Interviewer: The target is Ribonuclease 3, with this sequence: MKTAIEKNLGYSFNNKDLLNRALTRKAYALEQKQRNQACEDQEVYRVLGDAVLKAILVDLLIKLGCKTRNEITNRKKNLEREEALAKIGQRLSIGPHIKLGIGEKKQQADKEPKVLAETLEALIGAIYLDAGYDRARDVIGRWFADLLKTSEIV

The starting nanobody, numbered sequentially along its chain, is: QVQLQESGGGLVQPGGSLRLSCAASGLIFSNSHVSWYRQAPGKERELVATTLVSGSKTQYADSVKGRFTISRDNAKNTVSLQMNSLKPEDTAVYYCNLFDMGRESVDIYWGQGTQVTVSS

This is the structural model for those sequences.
Amino acid sequence: MKTAIEKNLGYSFNNKDLLNRALTRKAYALEQKQRNQACEDQEVYRVLGDAVLKAILVDLLIKLGCKTRNEITNRKKNLEREEALAKIGQRLSIGPHIKLGIGEKKQQADKEPKVLAETLEALIGAIYLDAGYDRARDVIGRWFADLLKTSEIV
Amino acid sequence: QVQLQESGGGLVQPGGSLRLSCAASGLIFSNSHVSWYRQAPGKERELVATTLVSGSKTQYADSVKGRFTISRDNAKNTVSLQMNSLKPEDTAVYYCNLFDMGRESVDIYWGQGTQVTVSS
Repeated sequence: MKTAIEKNLGYSFNNKDLLNRALTRKAYALEQKQRNQACEDQEVYRVLGDAVLKAILVDLLIKLGCKTRNEITNRKKNLEREEALAKIGQRLSIGPHIKLGIGEKKQQADKEPKVLAETLEALIGAIYLDAGYDRARDVIGRWFADLLKTSEIV
Repeated sequence: QVQLQESGGGLVQPGGSLRLSCAASGLIFSNSHVSWYRQAPGKERELVATTLVSGSKTQYADSVKGRFTISRDNAKNTVSLQMNSLKPEDTAVYYCNLFDMGRESVDIYWGQGTQVTVSS
């Protein structure tokens, strides 16, 4: 059964536990552990997602005709910045699905650029674990398609 | 098999107009971002105009705003670039580019280019 978040992402997880973990903030998981409930947070998936995103962006930039190290490096940095990731997270409406800690809920952290960006990175990591590089490249490539074009116009 | 064919280039005097066309076979333009790039001698290829797959959003390089218009004809599976008020600085090879999202994979295609020369 395809959930609303999976429709928004354009990807249906084979293992839904990966999706749930990617949506789980560290603060939420700590609160669950204080209630003696096992809960894994998004942090490890963020590390993986950061590396996978870099590979995918370079791959796409080469295919878009970038010829120099400087051009690729500068464009990749702009595309992977917190602001760019938060913009994609907003467009995909991931905020309402994030499992926030109590303090984060009070701050409406589901709308904060940092939280959106970190969760998007974790989702990238989760998609990679679930389906591998080629499928992740296709999914993430669709997310970045507009920014890849608009960030090129100066 | 996807093939892109560009046409409409040529020699024109400053202030003149040209209309470039890009025709695709093997896929539907309505599922792709379509862009025009140009490359002048000794310079890097630059994005000139793009039309995004959804919402018919268009964007232009500052150097061509108000003078160039990108348009999409999904019935003919073509994209055009109307170039008005041409300047010598517009002299370049113009390339059609497809960022295709219409299949399971994301694929990027380039045309072979058409020469535009603006000279008196």

Designer: All structures and binding effects here are model predictions, so experiments might show something different.

Interviewer: What does V106P, in the nanobody's CDR3, do?

Designer: It is predicted to be severely damaging. Val106 rests against the target's Asp138 and Gly141 and makes a backbone hydrogen bond to Asp138. With proline, the model finds no reliable binding arrangement. Proline has no amide hydrogen and restricts the backbone, so it may break that bond or distort the loop. The starting design remains the template.

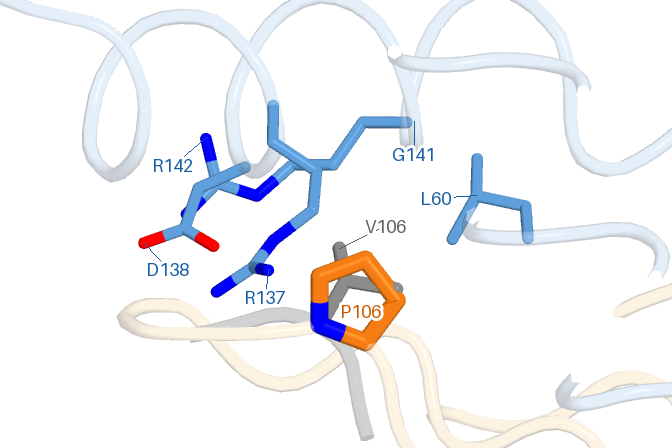
V106P is shown near target Asp138 and Gly141, with the old side chain gray, the new one orange and target residues blue. Here and below, any dashes link polar atoms that lie close in one sampled model; only those that persist from model to model count as bonds in the text.

Interviewer: How about T50V in CDR2?

Designer: Predicted affinity is higher. Thr50 only grazes the target's Lys149 and Ile153, whereas valine settles against Lys149. Trading a hydroxyl for a methyl probably suits the lysine's hydrocarbon stem. Elsewhere, binder Asp62 gains a backbone hydrogen bond with target Val154, while binder Leu52 eases away from target Asp146. Val50 enters the template.

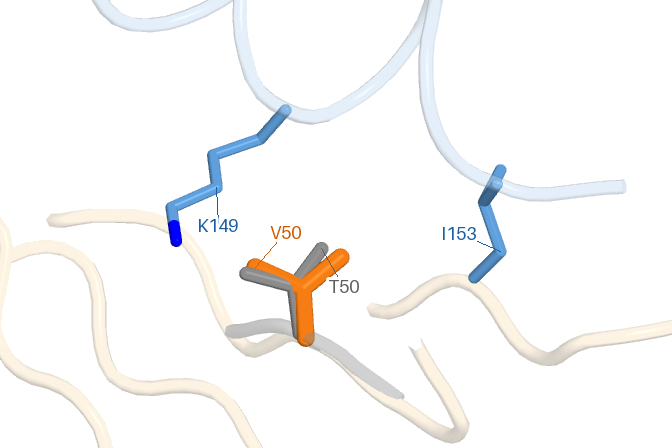
T50V is shown with target Lys149 and Ile153.

Interviewer: And S105R in CDR3?

Designer: It is predicted to be tolerated, with no real gain. Ser105 hardly meets the target, while arginine forms a salt bridge with target Asp138, and binder Glu104 gains one with target Arg135. However, contacts elsewhere with the target's Arg142, Lys149 and Ile153 disappear, which may cancel the benefit. The template keeps serine.

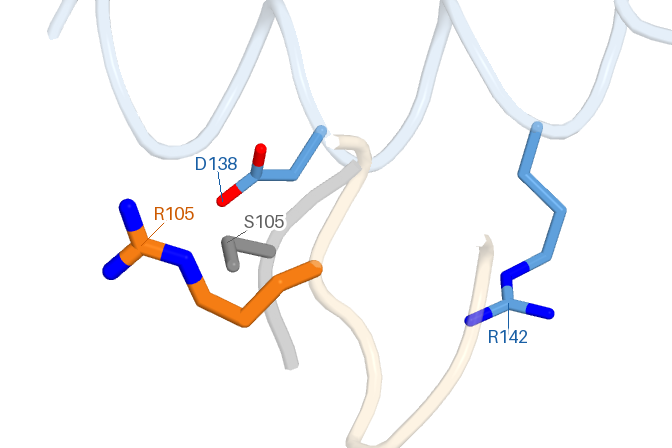
S105R is shown with target Asp138 and Arg142.

Interviewer: What happens with K57R in CDR2?

Designer: That variant comes out behind in the prediction. Lys57 has no lasting contact with the target, and arginine only brushes the target's Asp146 and Thr150. These contacts don't explain the loss. Lysine stays.

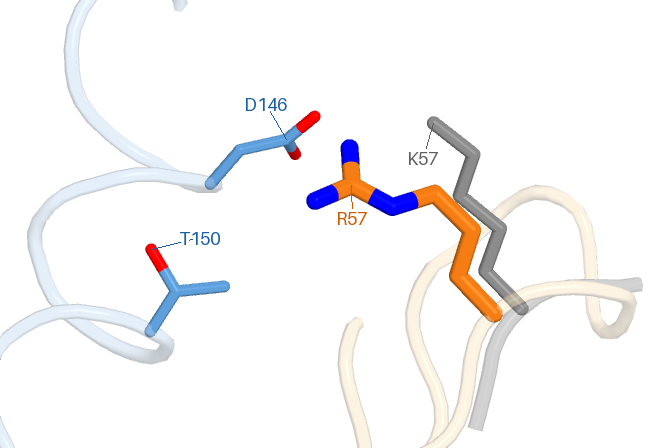
K57R is shown with target Asp146 and Thr150.

Interviewer: What about L52F, in the same loop?

Designer: It is predicted to stabilize the complex. Leu52 scarcely reaches target Asp146, but phenylalanine lies against the target's Asp146, Lys149 and Thr150. The broader ring seems to cover this stretch of helix better, even though binder His33 loses contact with Lys149 and binder Gln59 with Thr150. Phe52 is carried forward.

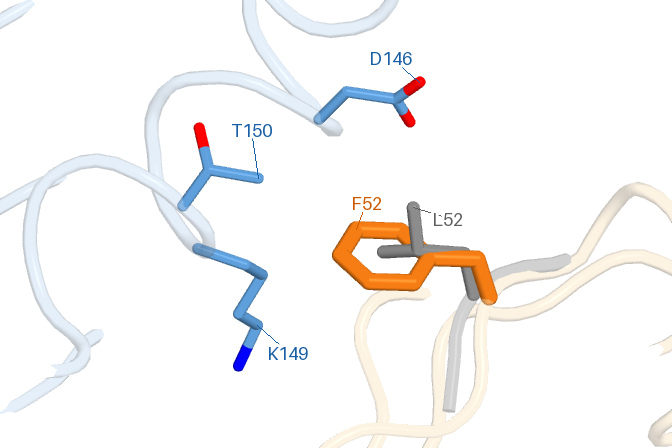
L52F is shown with target Asp146, Lys149 and Thr150.

Interviewer: How does S105N in CDR3 fare?

Designer: Predicted affinity is essentially unchanged. Serine skims the target's Asp138 and Arg142, and Asn105 makes a backbone hydrogen bond to Arg142. That bond may be worth little more than the bonds to water it replaces. The template is unchanged.

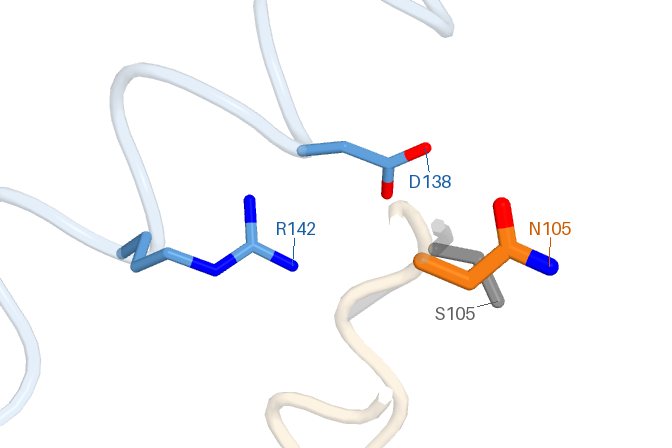
S105N is shown with target Asp138 and Arg142.

Interviewer: What does the model make of V50W in CDR2?

Designer: The variant is far less likely to bind, by the model. Val50 fits against target Lys149, and with tryptophan no convincing complex emerges. The likely reason is that a space suited to a small branched residue cannot hold a double ring. Valine is retained.

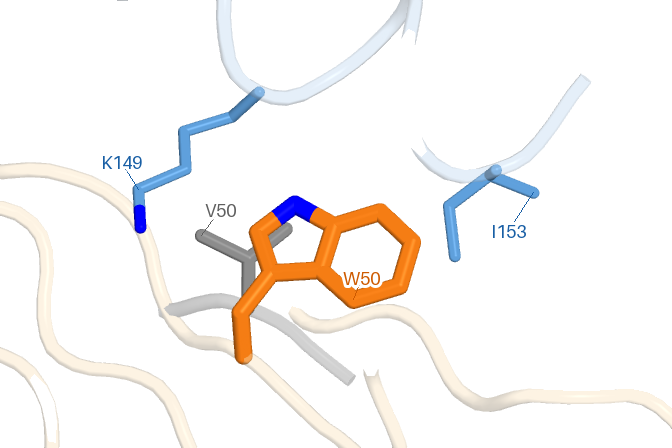
V50W is shown with target Lys149 and Ile153.

Interviewer: Suppose V50P in CDR2 comes together with F99Y and I108L in CDR3?

Designer: The combination is predicted to destabilize the complex greatly. In the template, Val50 meets target Lys149, Phe99 sits among the target's Leu64, Ala145, Leu148 and Lys149, and Ile108 leans on target Lys63 and Leu64. The variant has no dependable placement. Proline could disturb the strand, or tyrosine could push a hydroxyl into a greasy patch, but no single replacement can be blamed. None is kept.

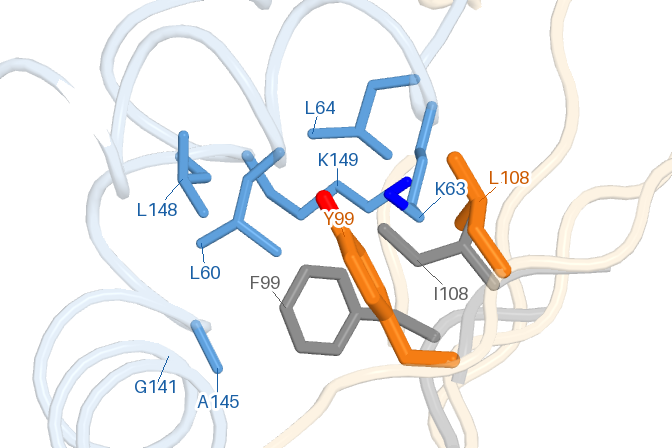
F99Y and I108L are shown with the variant laid onto the template's pose, near target Lys63, Leu64, Ala145, Leu148 and Lys149.

Interviewer: And M101E in CDR3?

Designer: Predicted affinity is much lower. Met101 lies along the target's Arg142 and Ala145, with a backbone hydrogen bond to Arg142. Glutamate might look like a partner for that arginine, yet the model cannot settle on a complex. This suggests that the spot needs nonpolar contact more than an opposite charge. Methionine stays.

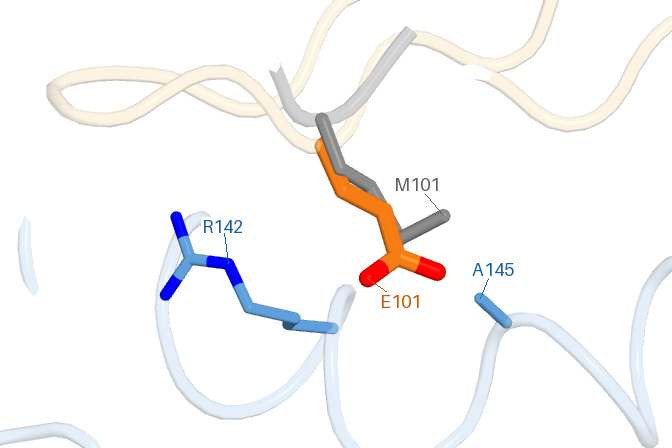
M101E is shown with target Arg142 and Ala145.

Interviewer: What comes of S35N in CDR1?

Designer: It is predicted to be highly damaging. Ser35 hydrogen-bonds to target Lys149, as do the binder's Tyr37 and Asn97. Asparagine can also accept a hydrogen bond, but it yields no trustworthy binding mode, perhaps because its larger side chain crowds the groups around the lysine. The template keeps Ser35.

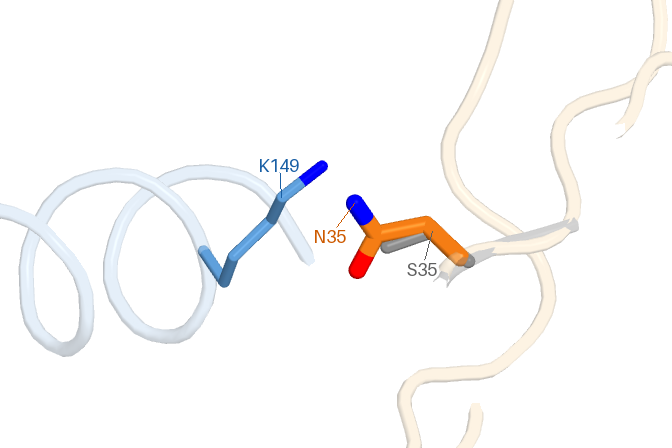
S35N is shown beside target Lys149, with the variant laid onto the template's pose.

Interviewer: How about R103P in CDR3?

Designer: This replacement is predicted to be advantageous. Arg103 makes a backbone hydrogen bond to target Arg142, which proline only grazes. Binder Glu104 loses its backbone bond to Arg142 as well, while binder Gly102 gains one. The contacts alone don't account for the gain. Proline may steady the turn, and removing a positive charge near Arg142 may help. Pro103 joins the template.

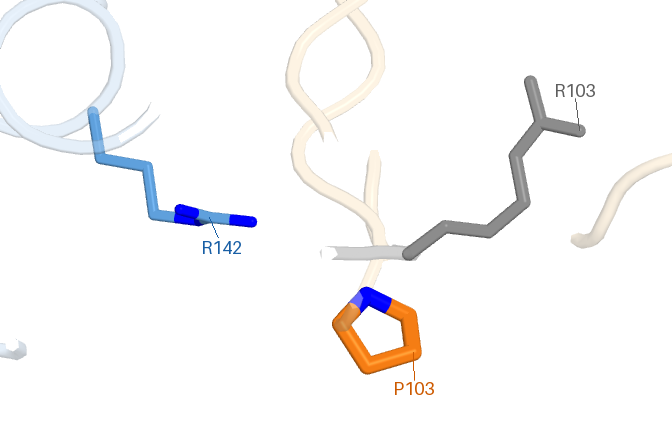
R103P is shown with target Arg142.

Interviewer: What if F52L in CDR2 is combined with F99L and I108G in CDR3?

Designer: That variant falls far behind in the prediction. Phe52 covers the target's Asp146, Lys149 and Thr150, while Phe99 and Ile108 cover the patch around target Leu64. With all three made smaller, no credible complex remains. Lost nonpolar contact is a plausible cause, though the share of each replacement is unknown. The template stands.

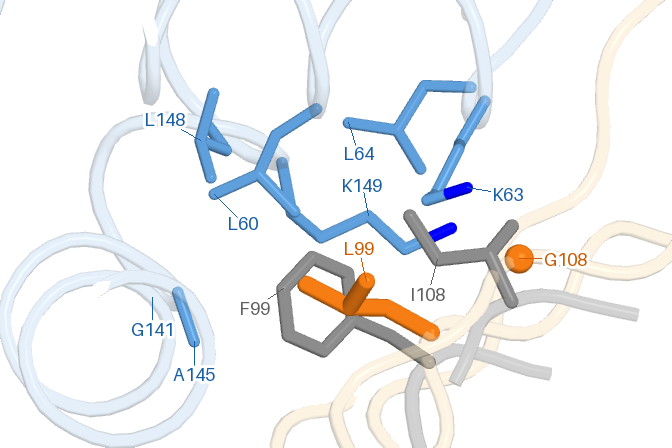
F99L and I108G are shown with target Lys63, Leu64, Ala145, Leu148 and Lys149.

Interviewer: What does S105R do now that the template carries Phe52 and Pro103?

Designer: It comes out level in the prediction. Where serine lightly touches the target's Asp138 and Arg142, arginine now sits near target Arg137, a like charge, without its earlier salt bridge. Neither arrangement matters much, so this CDR3 position appears peripheral. Serine remains.

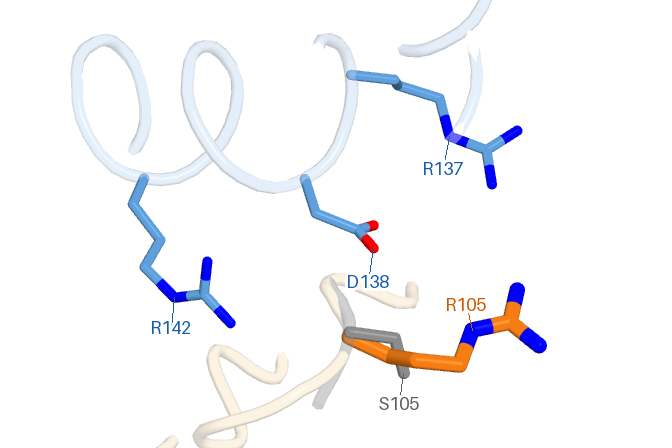
S105R is shown with target Arg137, Asp138 and Arg142.

Interviewer: And E104R, next door?

Designer: The charge reversal is predicted to be tolerated, without benefit. Glutamate and arginine both make only glancing contact with the target's Asp138 and Arg142, so the side chain probably faces mostly solvent. Glu104 is kept.

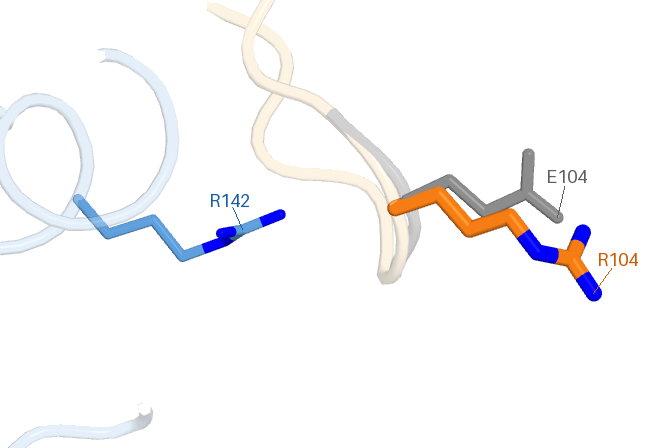
E104R is shown with target Arg142.

Interviewer: What is the result of S35V in CDR1?

Designer: It is predicted to destabilize the complex severely. Valine cannot make serine's hydrogen bond to target Lys149, and the nanobody docks differently, with Val35 just brushing target Leu48. Taken with the asparagine variant, this suggests that the position needs both small size and a hydrogen-bonding group. Serine stays.

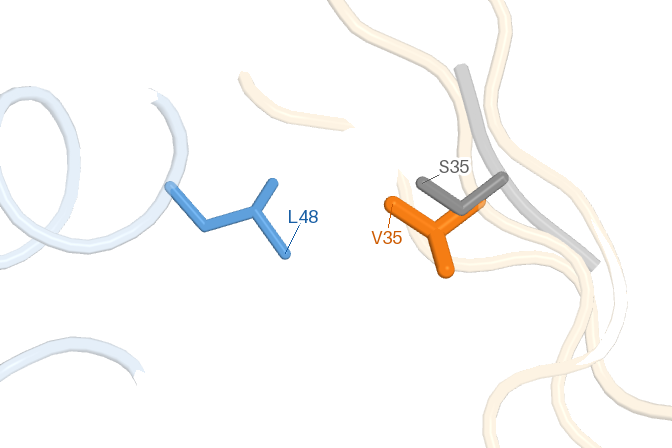
S35V is shown near target Leu48, with the old binder laid onto the new pose.

Interviewer: How do V50D, F52Y and Q59H do together in CDR2?

Designer: By the model, the variant is much less likely to bind. Val50 and Phe52 both press against target Lys149, and Gln59 touches target Ile153, but the variant finds no well-defined position. Burying aspartate or an extra hydroxyl may be costly even beside a lysine, although the three effects cannot be separated. None is carried forward.

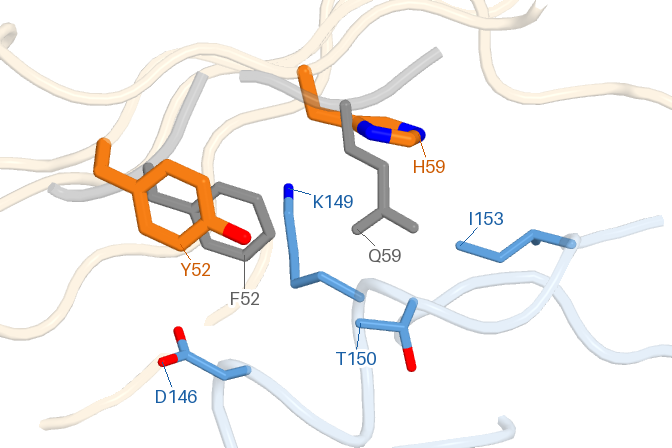
F52Y and Q59H are shown with target Asp146, Lys149, Thr150 and Ile153.

Interviewer: And V50T, S54D and K57R together, also in CDR2?

Designer: They come out ahead in the prediction. Arg57 forms a salt bridge with target Asp146, where lysine has no stable contact, and binder Ala61 now meets target Ile153. Thr50 touches target Lys149 more lightly than valine, and position 54 has no persistent contact as either serine or aspartate. The salt bridge is a tempting explanation, but K57R alone lowers predicted affinity in an earlier template. Any benefit from it probably depends on its neighbours, which now include Phe52. All three replacements enter the template.

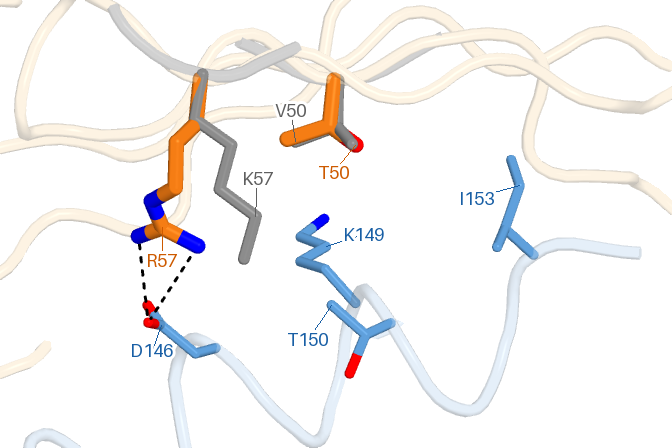
V50T and K57R are shown with target Asp146, Lys149, Thr150 and Ile153.

Interviewer: What about I108L by itself, in CDR3?

Designer: Predicted affinity is lower. Leucine still contacts the target's Lys63 and Leu64, as isoleucine does, but binder Phe99 loses its contact with Leu64. Moving the side chain's branch point seems to disturb how the two binder residues share that patch. Isoleucine stays.

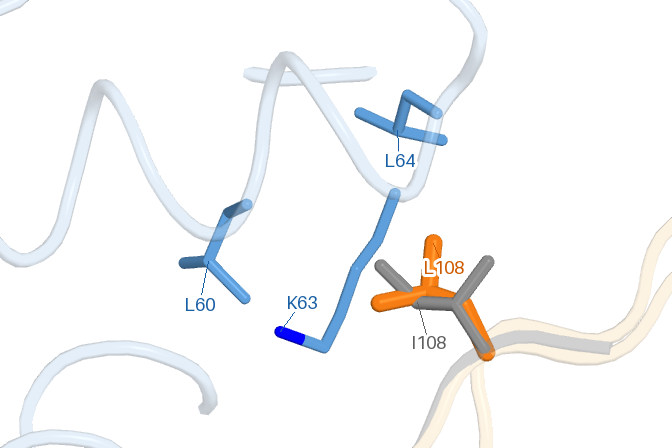
I108L is shown with target Leu60, Lys63 and Leu64.

Interviewer: Which design is best overall?

Designer: The one carrying L52F, S54D, K57R and R103P, with position 50 back at threonine. Its predicted affinity is far higher than the starting design's, and the model is confident of its interface.

Its sequence is: QVQLQESGGGLVQPGGSLRLSCAASGLIFSNSHVSWYRQAPGKERELVATTFVDGSRTQYADSVKGRFTISRDNAKNTVSLQMNSLKPEDTAVYYCNLFDMGPESVDIYWGQGTQVTVSS

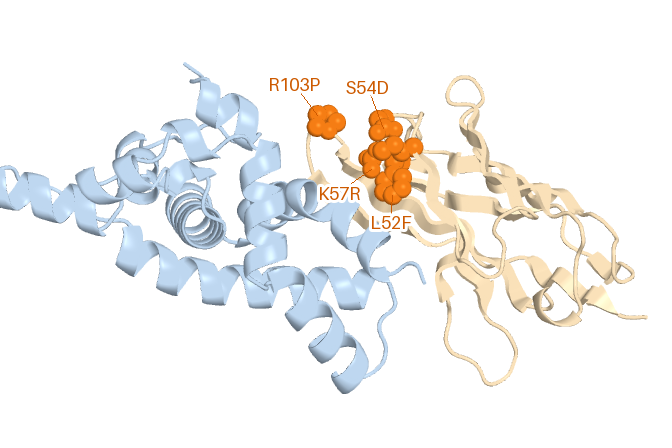
The whole final complex is shown with the target pale blue, the binder pale orange and side chains that differ from the start as orange spheres.

Interviewer: So what does this target want from a binder?

Designer: The predictions favor a close fit around target Lys149, with hydrogen bonds from the binder's Ser35, Tyr37 and Asn97 and nonpolar contact from its Leu47, Phe52 and Phe99. Serine is preferred at binder position 35, a small branched residue such as threonine or valine at 50, and phenylalanine over leucine at 52. Nearby, target Asp146 takes a hydrogen bond from binder His33 and, in the final CDR2 setting, a salt bridge from Arg57.

In CDR3, they favor hydrophobic side chains against the target's helices: Phe99 and Ile108 around target Leu64, Met101 along target Arg142 and Ala145, and Val106, with its backbone bond, at target Asp138. Proline suits binder position 103, while the replacements at 104 and 105 make little difference.

They argue against asparagine or valine at binder position 35, great bulk at 50, a negative charge at 101, proline at 106, leucine at 108, and shrinking 52, 99 and 108 together. A new salt bridge or hydrogen bond at the rim does not by itself promise higher predicted affinity, so preserving the fit of the central contacts comes first.